# Fitting a nanobody to a helix and its nearby loops on a serine hydrolase

How do you bind a surface that mixes a large, oily tryptophan with glutamines and charged arginines? Covering nonpolar atoms is favorable, but polar groups stripped of water need new partners. That is the problem posed by this site on a serine hydrolase from Conchiformibius steedae.

Target sequence: MPMFDDGATLLLLDDAAQSQEWMRLWARAYPETWYGCVDAADGLARMQEACAKSHGDLAVVAQGGAAAAVVSWWNNADWRTQQRTKAVIVCAPDDYQHCLQTVRFSCRTAWVCRADHAEIWRSDAEAAGARVLIPAPADAPQARGQWHWGMQLLAEMLDYG

Starting nanobody (VHH): QVQLQESGGGLVQAGGSLRLSCAASGTTFSPSIMGWYRQAPGKERELVAGITYNGNTDYADSVKSRFTISRDNAKNTVYLQMNSLKPEDTAVYYCAAFMWVGGKSEYWGQGTQVTVSS

This is the structural model for those sequences.
């Protein structure tokens, strides 16, 4: 298992409509995590509260419908929060959204896509400063079980630089 | 390659003003988080002021209300207006940019000396 850096906080944003077991498994596996199933009404406020309770580096991982909350959060984050955010990983929602048109990420950002949806996202993700990643089917996140490839990705994004 | 160049430092009397500029070259990358840091002899480098791409600012308590950070995204330039300068503000001032470009996330200028005489 890749090691997460001590003193960093992992923010895990799950889709309230379609939560994923691997995110709950990550919440138990990593020493300092915040996990939330995000809906449209309170996602930003909940992330702001979680950030206020942490003091070190941040890593943000979101999936599905939570992607829009991450974008809204980034655009409303203060300087200290953006500066200490070292990695953002988003598993892209099935349905295309225009949320990326208004965001420019300043940190290492991965937009993880299924092969049949990657080109729908690519132009917007790259313009937002994110890199599109297309894992092989065996490495893709799934609703059940652990996402090991994602854990390796997170470790690499936090150690590189 | 991204390079940051500070200008505007110098010697000034207490109560005076200076304006620092920092221009990024080698890229027109705009989504950076930018900041001014300072380091006095024998002390740790500390954040003075920071600004996000969207213009959200943060200041060290010791400079709040006296210093103003701003940016011009079209010119990839950040500014620090320093008013009501005190001898305690004497330091080397560094510009920093935080952005993901070419495998690096942190860029620093060489620094500019600010000296405030009493």
């Amino acid at each position: 298992m890749p090691m997460f850096d001590d003193g960093a906080t992992l923010l895990l944003l799950d889709d309230a409509a379609q939560s994923q077991e691997w995110m709950r498994l990550w919440a138990r596996a990593y020493p300092e995590t915040w996990y939330g199933c995000v809906d449209a009404a309170d996602g930003l406020a909940r992330m702001q509260e979680a950030c206020a309770k942490s003091h070190g580096d941040l890593a943000v991982v979101a999936q599905g419908g939570a992607a829009a909350a991450v974008v809204s959060w980034w655009n409303n984050a203060d300087w200290r929060t953006q500066q200490r955010t070292k990695a953002v990983i988003v598993c892209a929602p099935d349905d295309y959204q225009h949320c990326l048109q208004t965001v420019r990420f300043s940190c290492r950002t991965a937009w993880v896509c299924r092969a049949d949806h990657a080109e729908i996202w690519r132009s917007d993700a790259e313009a937002a400063g994110a890199r599109v990643l297309i894992p092989a089917p065996a490495d893709a996140p799934q609703a059940r079980g652990q996402w090991h490839w994602g854990m390796q990705l997170l470790a690499e994004m936090l150690d590189y630089g | 390659q991204v390079q940051l160049q500070e200008s505007g430092g110098g010697l000034v009397q207490a109560g005076g003003s200076l304006r620092l500029s920092c221009a990024a070259s080698g890229t027109t990358f705009s989504p950076s988080i930018m900041g001014w840091y300072r380091q006095a002899p024998g002390k740790e480098r500390e954040l003075v002021a920071g600004i996000t791409y969207n213009g959200n600012t943060d200041y060290a308590d010791s400079v709040k209300s006296r210093f103003t950070i701003s940016r011009d995204n079209a010119k990839n330039t950040v500014y620090l207006q320093m008013n009501s300068l005190k001898p305690e503000d004497t330091a080397v001032y560094y510009c920093a940019a935080f952005m993901w470009v070419g495998g690096k996330s942190e860029y620093w200028g060489q620094g500019t000396q600010v000296t405030v005489s009493s």

All structures and effects here come from computation and interface scoring, not from experiment. Residues are numbered sequentially along each chain, without an antibody numbering scheme. Every mutation is in the nanobody, and each variant is compared with the current lead, initially the starting design.

## Facing the target's helix and R104

Problem: What does I33P do in CDR1?

Solution: The variant is far inferior by the score. I33 rests against Q82 and Q83 in the target's helix, whereas the proline variant cannot be docked with confidence. Proline shortens the side chain and restricts the backbone, either of which might unsettle this version of the loop. The mutation is dropped.

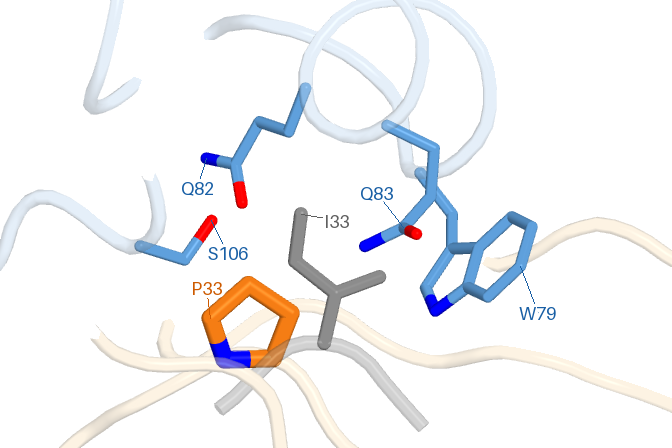
I33P near target W79, Q82, Q83 and S106, with the old side chain in gray, the new one in orange and the target in blue. Dashes in these pictures mark polar contacts in a single prediction; the text goes by what most predictions agree on, which may be fewer bonds.

Problem: How does Y53W fare in CDR2?

Solution: Predicted affinity rises, and this variant becomes the current lead. Both rings lie against target R104. Arginine's flat, charged tip pairs well with aromatic faces, and the broader indole may suit it better in this pose.

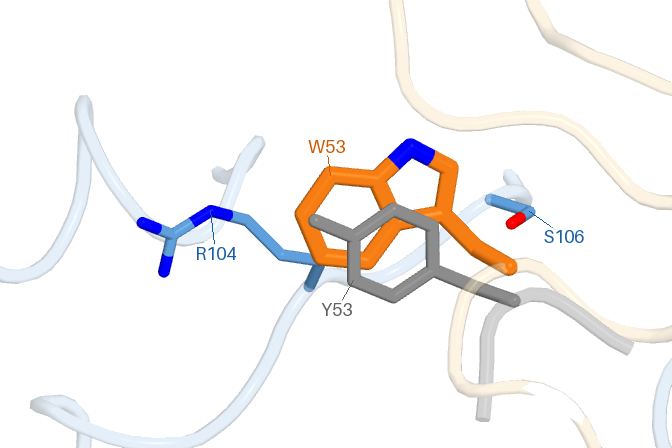
Y53W beside target R104 and S106.

## In and around the S106 contact

Problem: What follows from M99L in CDR3?

Solution: Predicted affinity is essentially unchanged, so the current lead stays. Methionine and leucine are similarly hydrophobic, and each only grazes target S106. The binder's W100 picks up contact with target C107, without evident benefit.

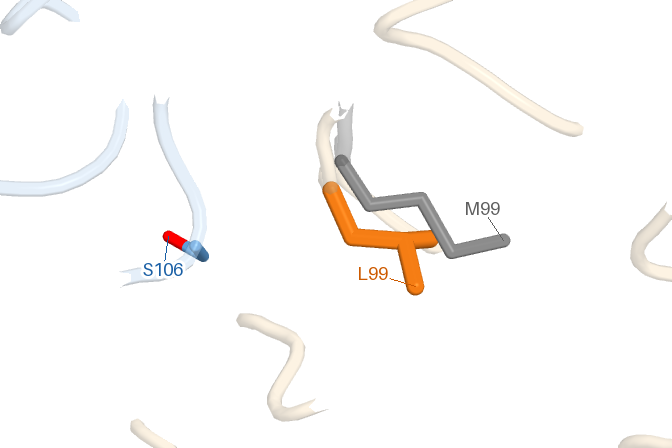
M99L beside target S106.

Problem: What about V101R, further along CDR3?

Solution: The predicted effect is negative, and valine stays. Neither residue touches the target consistently. Elsewhere, binder I33 trades target S106 for Q83, and binder W100 meets target C107. These changes do not clearly explain the loss, though added positive charge near an arginine-rich surface might contribute.

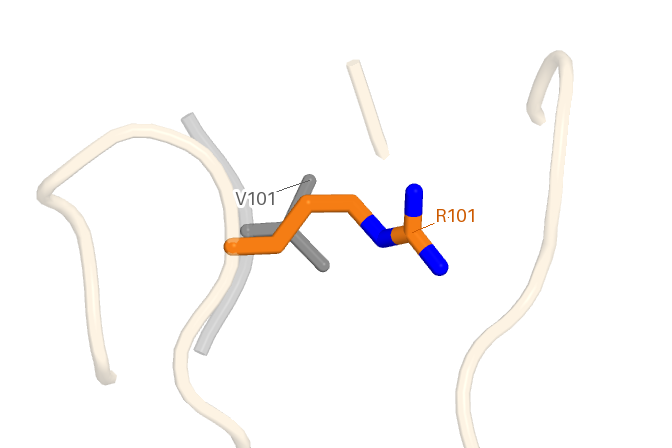
V101R, with no target residue close enough to draw.

Problem: How does CDR1 respond to S32L?

Solution: This variant is expected to be a weaker binder and is set aside. The serine brushes target S106, while leucine finds no lasting partner. Binder Y37 and W100 gain contact with target W79 and C107, respectively, but that does not compensate. A small polar residue may simply fit this loop better.

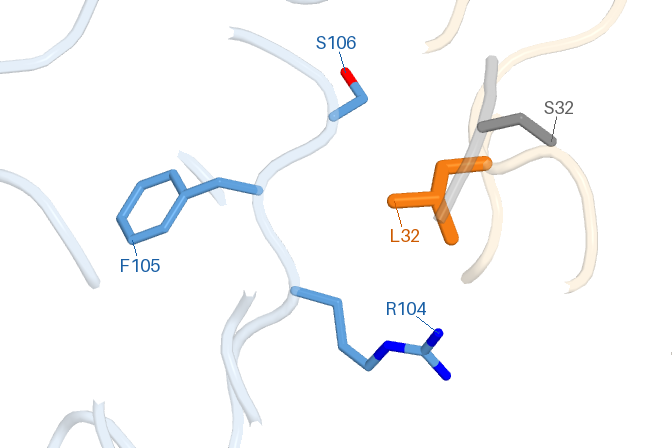
S32L near target R104, F105 and S106.

## The W79 patch and its surroundings

Problem: What happens with T52S in CDR2?

Solution: Predicted affinity falls, so threonine is kept. T52 sits against target W79 and Q82, which serine, one methyl group smaller, hardly reaches. The pose shifts: binder S32 now contacts target R104 and hydrogen-bonds to the backbone of R104 and S106. Meanwhile binder P31 leaves R104, and binder W100 loses its backbone bond to S106. The methyl probably helps seat the nanobody.

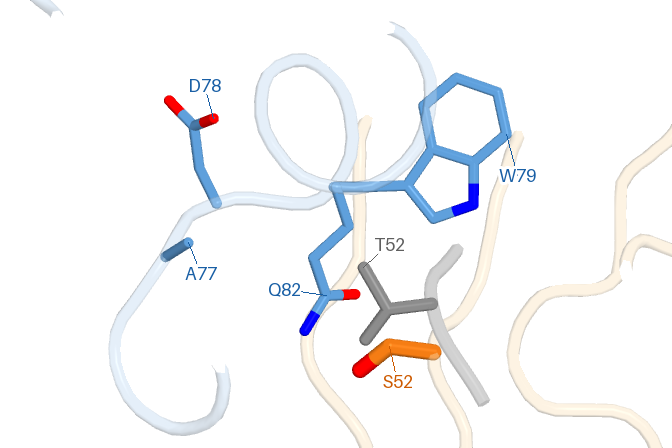
T52S beside target A77, D78, W79 and Q82.

Problem: Also in CDR2, what is the effect of N54D?

Solution: Predicted affinity is far lower, and the variant is discarded. N54 hydrogen-bonds to the backbone of target N75, but with aspartate no reliable pose emerges. Asparagine can donate a hydrogen bond, whereas aspartate ordinarily cannot. A plausible cost is a negative charge left facing a backbone carbonyl.

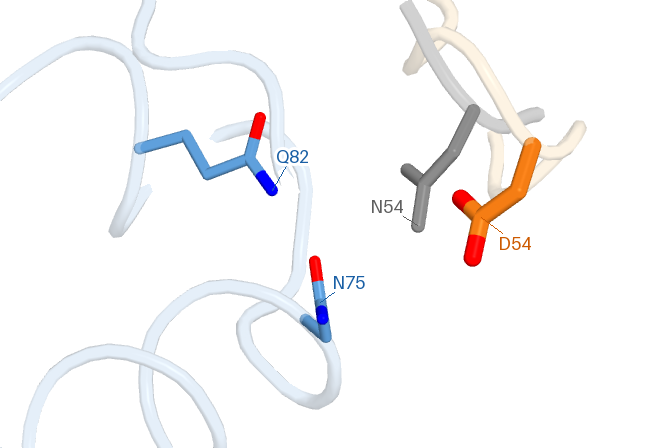
N54D near target N75 and Q82.

Problem: Back in CDR3, how does M99N compare?

Solution: It is inferior by the score and is not kept. Asparagine skims target S106 just as methionine does, and binder W100 again gains target C107. The contacts offer no explanation, but since leucine is tolerated, the position may prefer a hydrophobic side chain.

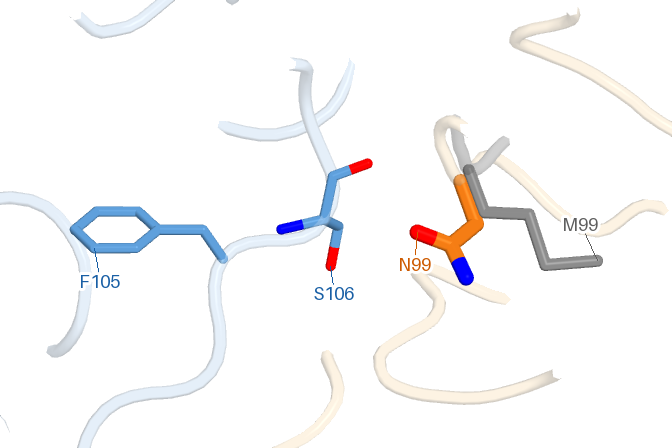
M99N near target F105 and S106.

Problem: What does I33T do in CDR1?

Solution: The predicted effect is positive, making this the current lead. In the Y53W design, I33 lies against target W79, Q82 and S106. Threonine keeps the W79 contact and hydrogen-bonds to Q82, so its methyl and hydroxyl seem well matched to this mixed surface.

Other contacts move too. Binder F29 reaches target E126 and A127, and binder S32 bonds to the backbone of target R104. The binder's P31 loses R104 and its W100 loses the backbone bond to S106, so the gain may reflect more than the new hydroxyl.

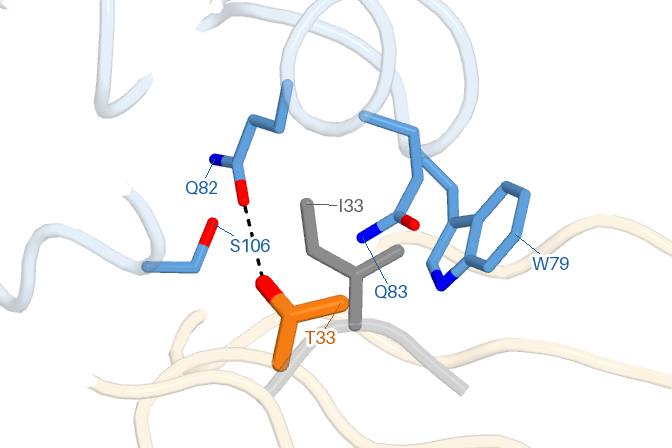
I33T among target W79, Q82, Q83 and S106.

## The rim near R131 and R104

Problem: How does G102D fare in CDR3?

Solution: Predicted affinity is lower, and glycine remains. Aspartate might seem a natural partner for target R131, but like glycine it makes only glancing contact, with no salt bridge. Binder N54 also loses its hydrogen bonds to target N75. Giving up glycine's flexibility may disturb the fit.

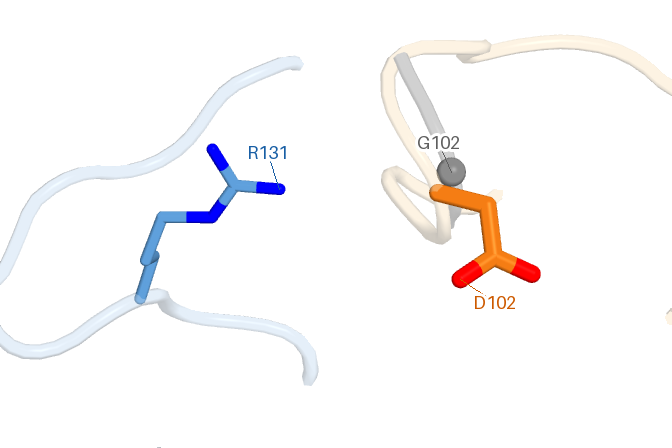
G102D near target R131.

Problem: What comes of W53Y, which restores the original CDR2 residue?

Solution: The predicted effect is neutral, and the current lead keeps tryptophan. Tyrosine also lies against target R104 and adds a hydrogen bond to it, perhaps offsetting its smaller ring. Tryptophan's earlier advantage therefore seems to depend on context: with threonine at binder position 33, either ring serves.

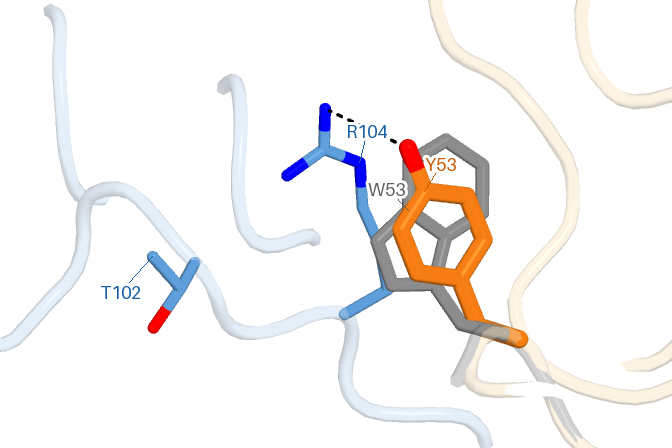
W53Y beside target T102 and R104.

## Across the binding loops

Problem: What do T33P, N54G, M99L and V101R do together, across all three CDRs?

Solution: The variant is expected to be a stronger binder, and all four mutations enter the current lead. Proline rests on target Q82, giving up threonine's hydrogen bond there and its contact with W79. Glycine abandons asparagine's bonds to target N75. Leucine settles against target S106, which methionine only grazes, while arginine loses valine's faint contact with target R131.

The pose shifts as well. Binder P31 returns to target R104, and binder N56 meets target D78 and bonds to the backbone of W79. The binder's F29 contacts with target E126 and A127 disappear, as does its S32 bond to R104.

No single mutation can take the credit. Proline at 33 and arginine at 101 are each unfavorable alone in earlier designs, so the new pose may be what accommodates them. The N75 bonds are dispensable here, suggesting that N54D suffers from more than a missing bond.

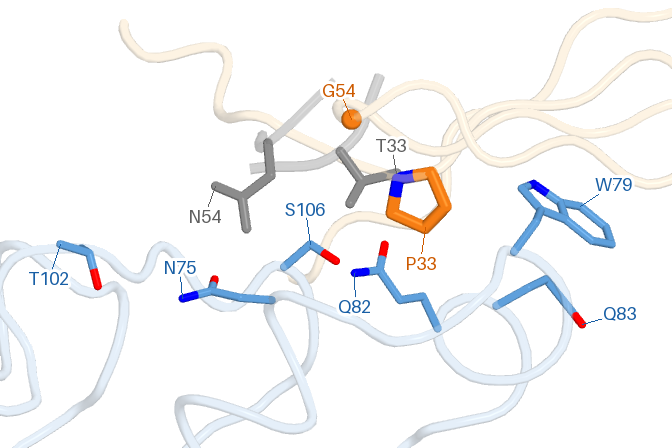
T33P and N54G with target N75, W79, Q82, Q83, T102 and S106.

Problem: What is the combined effect of M34P in CDR1, T52S in CDR2, and G103L and S105T in CDR3?

Solution: Predicted affinity falls sharply, and none is retained. No trustworthy pose is found. In the current lead, M34 hydrogen-bonds through its backbone to target W79, T52 rests on that same residue, and binder G103 and S105 have no stable target contact. Proline removes a backbone NH, and T52S is already unfavorable alone. Damage around W79 is thus a reasonable suspect, though the individual effects cannot be separated.

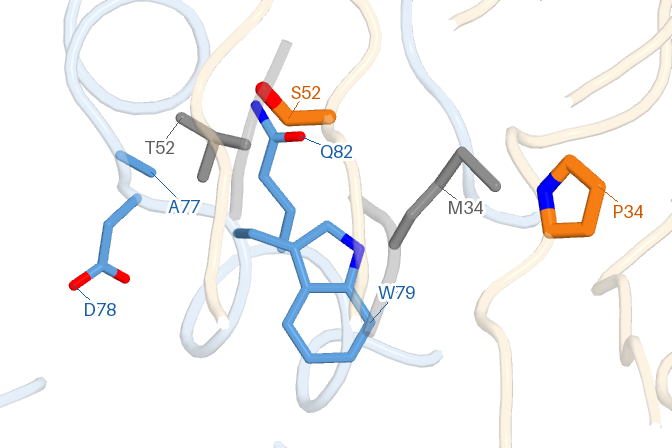
T52S and M34P near target A77, D78, W79 and Q82.

Problem: How does P31E fare in CDR1?

Solution: The variant is far inferior by the score, so proline stays. P31 lies against target R104. Glutamate could in principle pair with that arginine, yet the model cannot place the variant confidently. Proline's compact ring and the shape it imposes on the loop probably matter more than an opposite charge.

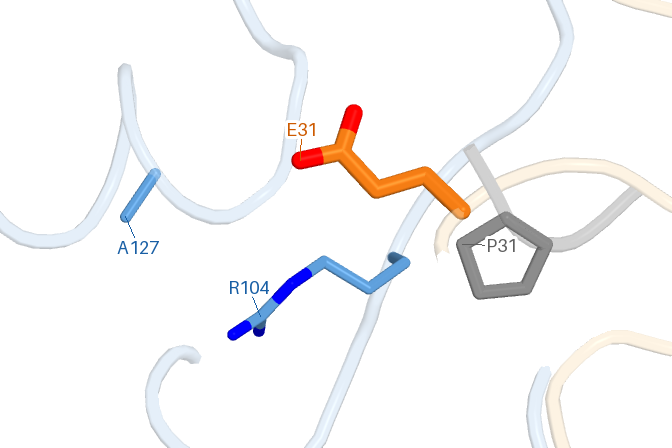
P31E near target R104 and A127.

Problem: What results from G50Y, N56L and D58N in CDR2, together with E106I in CDR3?

Solution: The predicted effect is strongly negative, and the current lead stands. The variant has no dependable pose. Before mutation, G50 lightly touches target W79, and N56 contacts target D78 and bonds to the W79 backbone. D58 lies against W79 and forms a salt bridge with target R80, while binder E106 has no regular partner. Tyrosine could crowd W79, leucine's side chain cannot hydrogen-bond, and asparagine removes the salt bridge's negative charge. Any of these might contribute.

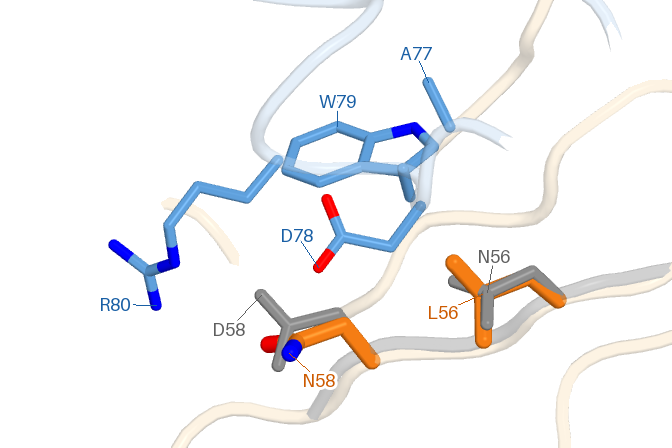
N56L and D58N laid onto the earlier design's pose, with target A77, D78, W79 and R80.

## What the target wants

The best design carries I33P, Y53W, N54G, M99L and V101R relative to the start. Its predicted affinity is far higher, and its interface is modelled with confidence.

Final sequence: QVQLQESGGGLVQAGGSLRLSCAASGTTFSPSPMGWYRQAPGKERELVAGITWGGNTDYADSVKSRFTISRDNAKNTVYLQMNSLKPEDTAVYYCAAFLWRGGKSEYWGQGTQVTVSS

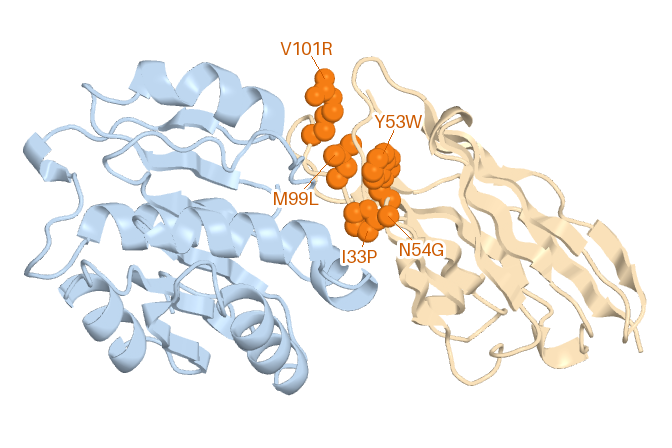
The final complex, with the target in pale blue, the binder in pale orange and side chains that differ from the start as orange spheres.

The predictions favor a close fit around target W79. The binder supplies the M34 backbone, hydrophobic L47, methyl-bearing T52, polar N56 and acidic D58, which also pairs with target R80. Binder P33 and F98 cover target Q82 and Q83.

On the neighboring target loop, R104 meets the binder's compact P31. Target S106 takes backbone hydrogen bonds from binder F98 and W100 and contact from hydrophobic L99, while W100's large ring suits target C107 and R108.

Elsewhere in the binder, the predictions favor a small residue at 32, an aromatic at 53, an uncharged residue at 54 and glycine at 102. Position 33 suits threonine or, in the right combination, proline. They argue against trimming T52, making 99 polar, or adding an acid merely because a target arginine is nearby.